# A nanobody against a CopG ribbon-helix-helix protein

The starting design is a nanobody that lays its CDR3 along a strand near the C-terminus of its target, a ribbon-helix-helix CopG domain-containing protein from unclassified Alphaproteobacteria. All structures and effects here come from a structural model and, though likely, remain unverified.

Target: MHGETEGDAGERATTRVQLEMPPQAMERLQTLKDRTEAASYAEVIRNALRLYEALVEEHAKGAEFSLKRPDGEILQYRIFV

Starting nanobody: QVQLQESGGGLVQAGGSLRLSCAASGTTFSIVTMGWYRQAPGKEREFVAAINSRGSTNYADSVKGRFTISRDNAKNTVYLQMNSLKPEDTAVYYCAVGVPVGDTPLQRRYWGQGTQVTVSS

A model of the two together, with the target as the first chain:
């Protein structure tokens, strides 16, 4: 993350962030944009950051996250790999 | 198939120490997350400590500063060093291993049979 919030016009101002991403990460971003019908890459990233922030905060409180598949198998999410 | 074998439980006086061991087989140990959980009579199983494949650790608040988790990848073994034991640490301690599901952020968790730790006052 190279951008900062200072120097912008105010409460609705945005900050430009430039990221170097390997090709497979760009493929993932494009796939997510298409599947979620997002208007932009930035929308995908903002939603992903909101989700990740919530998971990290709850994990710090001791929460674990499970996925129950339709066949009944229970898997765990790895928050910090 | 993944198999876990716990050892090192027993009876100890309050203030004492125990070291639990858990040997894992049937998985690539260097990529798994290992952990310890405990269950006291009449209570739900609760998280104690975990160590991921890179050696980063996480502890329940109730044991932080007293318990230390470590791993020895050459022996496919995870350890729990329990110091300053209290009667409320009395429980069956279970080893758990999380095996990554491919290239995803998911894992399958496998459990050992448990080892009893009893702390007398």

Numbering runs sequentially along each chain, not by an antibody scheme. In CDR3, P105 and Q107 pair backbone to backbone with target R78 and Q76, while L106 rests on target L67, L75 and Y77. Binder R108 forms a salt bridge with target E73, though it lies near the like-charged target R69. Binder R109 and framework Y37 both engage target E64.

## CDR1 and the target's C-terminal loop

With T33W, predicted binding is stronger. This CDR1 threonine has no steady contact, whereas tryptophan lies against target R78 and F80, its broad ring plausibly suiting both a flat guanidinium and another aromatic. Binder Y37, F47 and A50 also gain contacts with R78, while T104 and P105 lose their backbone hydrogen bonds to it. The mutation is carried forward.

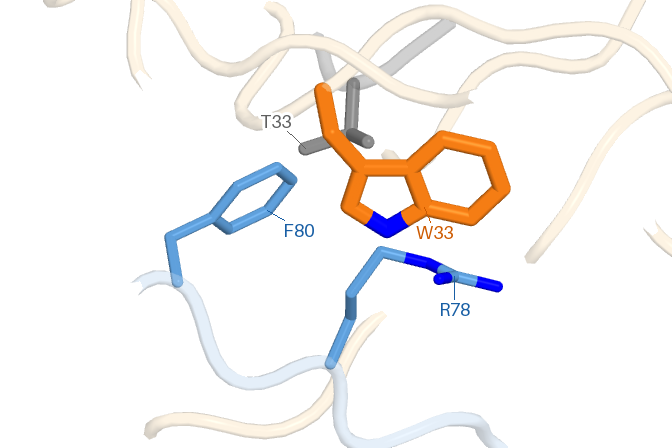
T33W beside target R78 and F80, with the old side chain gray, the new one orange and target residues blue. Dashes in these pictures mark polar contacts in a single prediction; only those that persist from model to model count as bonds in the text.

## CDR2 and CDR3 along the loop and strand

I51L+V101L+P105T is predicted to bind much more weakly than the best design so far. In CDR2, position 51 loses its faint touch on target F80. In CDR3, L101 only grazes target L75, where valine sat snugly, and T105 trades proline's contact with target Y77 for a backbone bond to target R78. Binder W33 loses both its partners, which may explain the drop.

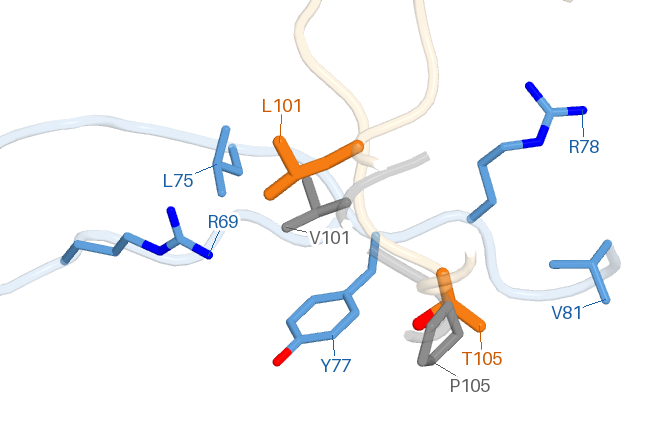
P105T and V101L near target L75, Y77 and R78.

For I51W+L106Y+R108N, predicted affinity decreases sharply. The model cannot place this nanobody reliably, so there are no new contacts to interpret. Asparagine cannot keep the salt bridge from binder 108 to target E73, but either bulky aromatic could also be responsible.

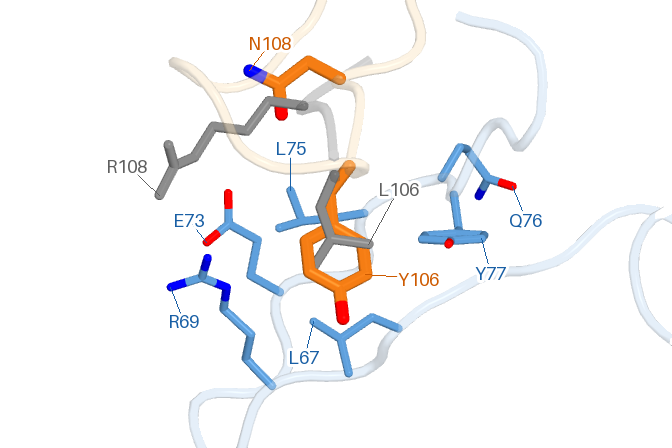
L106Y and R108N with target L67, E73, L75 and Y77.

I51E+P105L+R109I is predicted to be very damaging. The pose shifts: binder L105 leaves target Y77 for target Y52 and F80, I109 pairs with the backbone of target Q76, and E51 finds no steady partner. CDR3 appears to have slipped along the strand, and binder W33 comes off target F80.

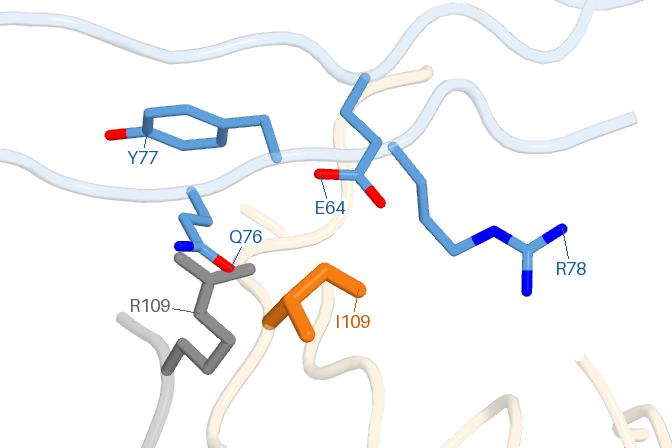
R109I with target E64, Q76, Y77 and R78.

Predicted binding is weaker with W33D+A50P+D103G. Binder W33 and A50 both lie against target R78 and F80, but D33 merely brushes R78 and P50 holds neither. In CDR3, G103 loses a marginal contact with target Q24, and the nanobody shifts. An acid near an arginine looks attractive, yet it probably cannot replace the ring's surface.

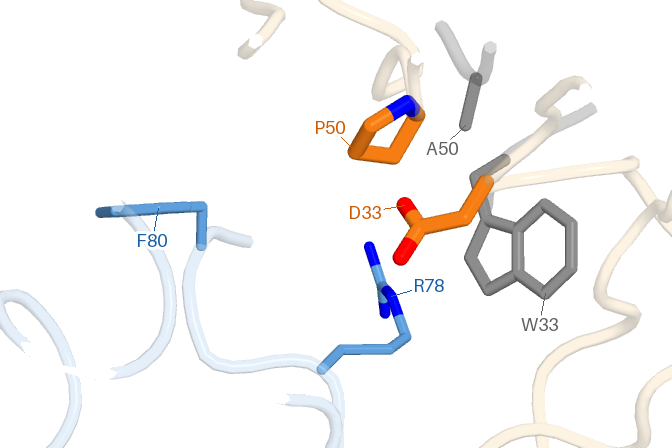
W33D and A50P beside target R78 and F80.

S56R+N58I+Q107V gives much weaker predicted binding. Both CDR2 positions still touch target F80, and V107 keeps its backbone pairing with target Q76. Isoleucine, however, cannot make the hydrogen bonds from binder N58 to target R78 and the backbone of target I79. Binder W33, Y37 and F47 also lose R78, which V107 now contacts.

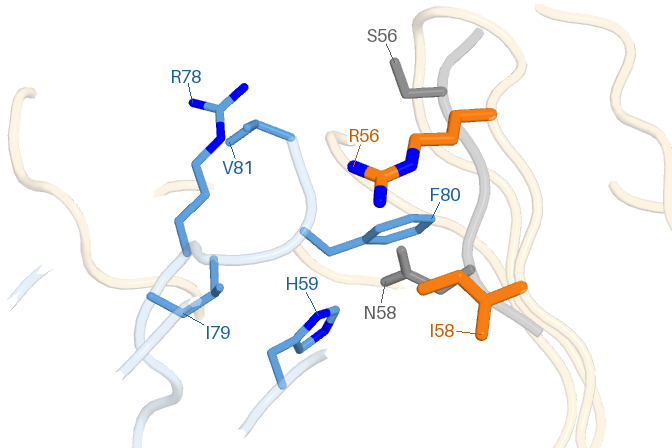
N58I and S56R near target R78, I79 and F80.

With A50P+L106F+R108M, predicted affinity decreases. Binder F106 covers target L67, L75 and Y77, where leucine in the best design so far reaches only L75. Against that, M108 gives up the salt bridge to target E73, P50 loses target F80, and binder N58 loses its hydrogen bonds. These losses may outweigh the broader hydrophobic contact.

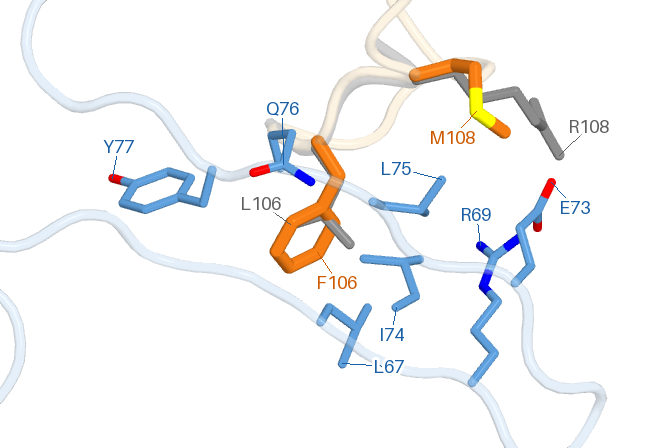
L106F and R108M with target L67, E73, L75 and Y77.

S56H+L106F+Q107N is predicted to bind more tightly. Binder F106 again spans target L67, L75 and Y77, this time with A50 and R108 intact. Binder H56 stays on target F80, and N107 retains the backbone pairing with target Q76. Fuller coverage of the hydrophobic patch is a plausible cause, although no mutation is isolated. All three join T33W in the best design so far.

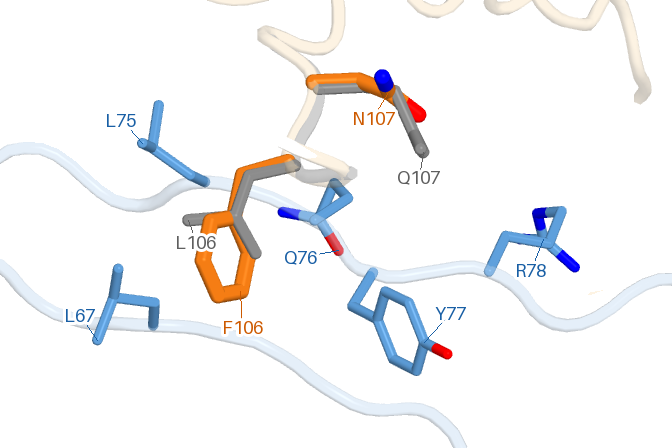
L106F and Q107N against target L67, L75, Q76 and Y77.

## The rim and the hydrophobic patch

I51V leaves predicted affinity about the same. Valine, like isoleucine, only skims target F80, suggesting that this side chain mainly supports the nanobody's own fold. I51 stays.

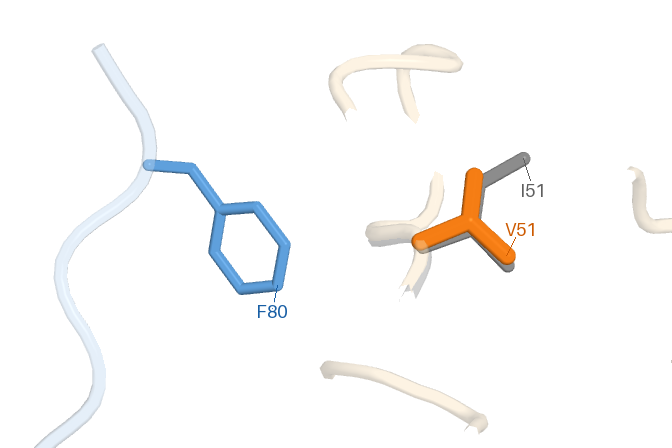
I51V near target F80.

N52S+N58I+F106L is predicted to bind far more weakly. In CDR2, S52 and I58 both lose target F80, the hydrogen bond to target I79 disappears, and the pose shifts. Binder L106 still reaches target L67, L75 and Y77, so the contacts point more toward CDR2 than toward the missing ring.

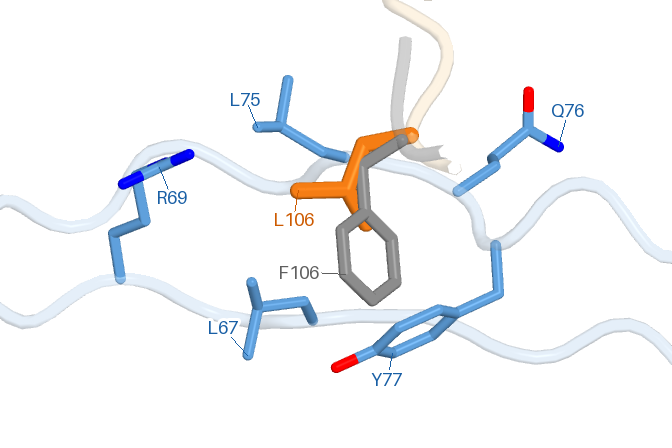
F106L against target L67, L75 and Y77.

R109A is predicted to be tolerated, with little change. The binder's arginine hydrogen-bonds to target Q76 and lies against it, but also sits near the positive target R78. Alanine scarcely reaches Q76, so lost contact and relieved repulsion may cancel. R109 is kept.

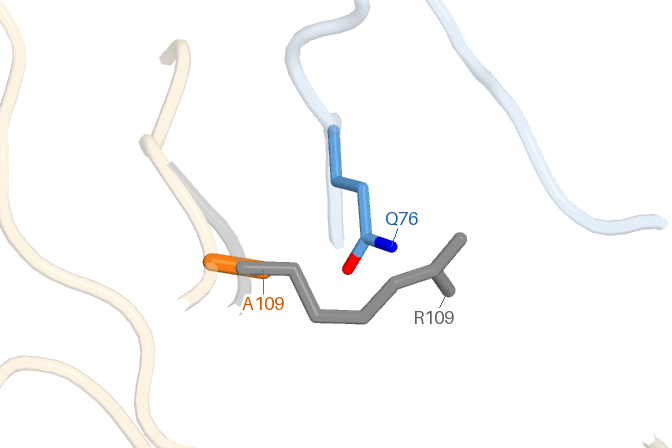
R109A beside target Q76.

With I51F+F106Y+R108K, predicted binding is much weaker. Binder Y106 keeps the hydrophobic patch and K108 the salt bridge to target E73, while F51 has no steady contact. Yet the pose shifts, and binder W33 leaves target R78 and F80. A ring at 51 might distort CDR2, or tyrosine's hydroxyl might sit poorly on the patch, but the contacts cannot decide.

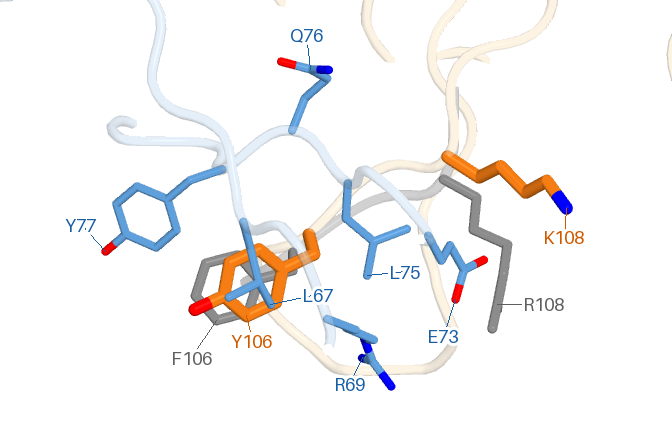
F106Y and R108K with target L67, E73, L75 and Y77.

## The paired strand and the surface around target F80

Predicted affinity falls steeply with F106L+N107I+R109I. Binder L106 loses target L67, I109 cannot hydrogen-bond to target Q76, and I107 keeps its backbone pairing while pressing against target R78. Binder F47 and A50 lose R78, so the branched side chain at 107 may be drawing that arginine away from them.

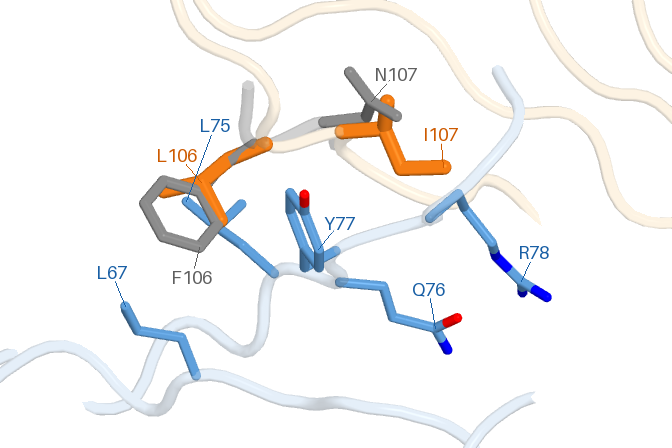
F106L and N107I with target L67, Q76 and R78.

R109T makes no real difference to predicted binding and is not adopted. Threonine keeps a hydrogen bond to target Q76 without the positive charge. Together with the alanine result, this suggests that binder 109 contributes little overall.

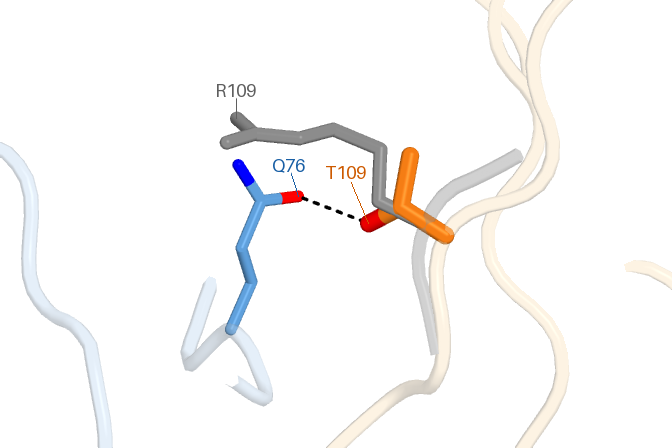
R109T beside target Q76.

H56S+N58I+N107G is predicted to be strongly damaging. Binder S56 still touches target F80, and G107 still pairs with target Q76. Binder I58 rests on target H59 and F80 but loses the hydrogen bond to target I79. That loss is a likely contributor, though glycine may also loosen CDR3.

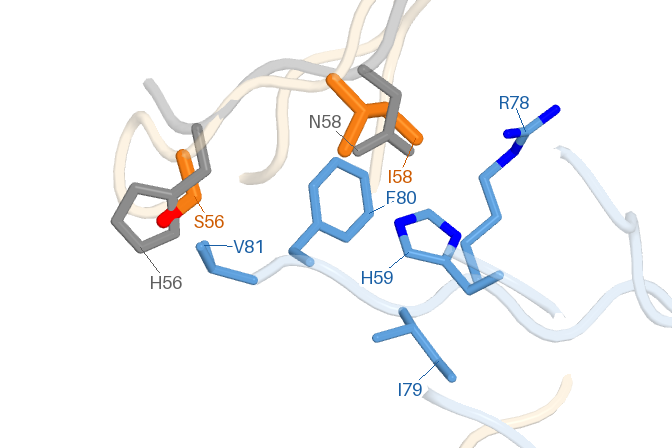
N58I and H56S near target H59, I79 and F80.

Predicted binding is essentially unchanged by H56Y. Tyrosine lies on target F80 as histidine does, and the larger ring seems to add nothing. H56 remains.

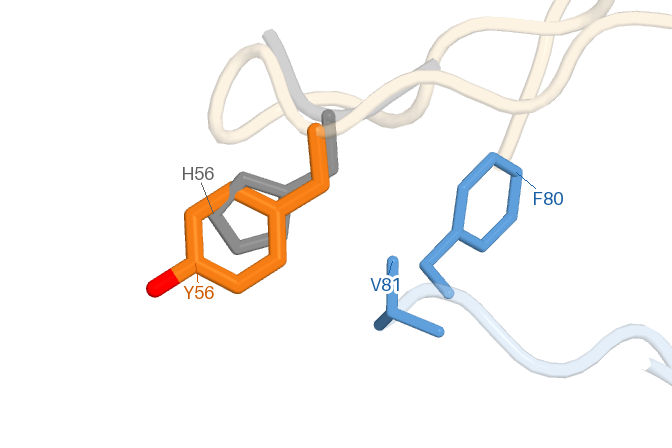
H56Y beside target F80 and V81.

N58I+F106L+N107V is predicted to bind much more weakly. Binder I58 loses target I79 and F80, L106 loses target L75, and V107 leans on target R78. As in the earlier design with V107 and I58, binder W33, Y37 and F47 all lose R78.

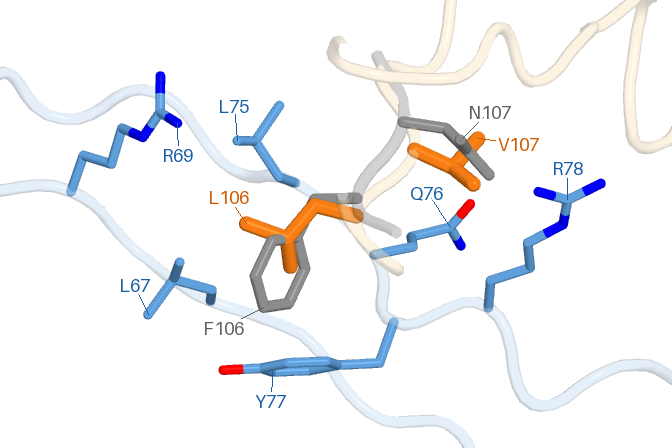
F106L and N107V with target L67, L75, Y77 and R78.

## The whole interface

The best design overall carries T33W+S56H+L106F+Q107N. It is predicted to bind far more tightly than the start, and its modelled interface is moderately confident.

Final nanobody: QVQLQESGGGLVQAGGSLRLSCAASGTTFSIVWMGWYRQAPGKEREFVAAINSRGHTNYADSVKGRFTISRDNAKNTVYLQMNSLKPEDTAVYYCAVGVPVGDTPFNRRYWGQGTQVTVSS

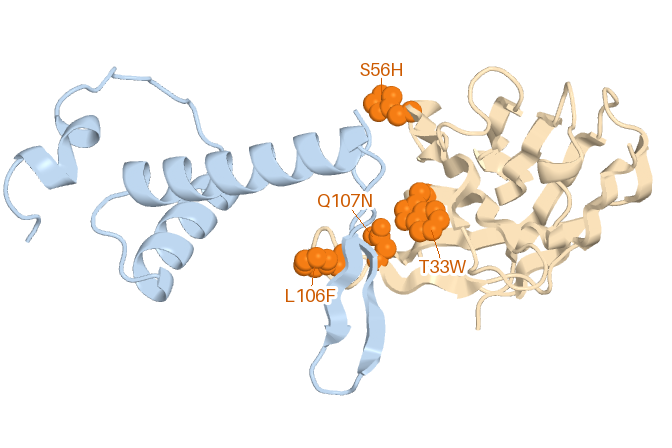
The final complex, with the target pale blue, the binder pale orange and the side chains that differ from the start as orange spheres.

The predictions favor a binder that holds two neighboring surfaces. At target R78 and F80, they favor a large aromatic at binder 33, the only gain traced to a single mutation, supported by Y37, F47, A50 and N52. They also favor N58, whose amide reaches the backbone of target I79. Along the strand, they favor P105 on target Y77, phenylalanine at 106 over target L67, L75 and Y77, a small polar residue at 107 pairing with target Q76, and R108 opposite target E73.

There is room to vary at binder 51 (isoleucine or valine), 56 (histidine or tyrosine) and 109 (arginine, alanine or threonine). The predictions argue against other residues tried at 51, proline at 50, isoleucine at 58 and branched hydrophobic residues at 107, although these appear only in combinations. More generally, they favor avoiding changes that pull target R78 and F80 away from the tryptophan and its neighbors.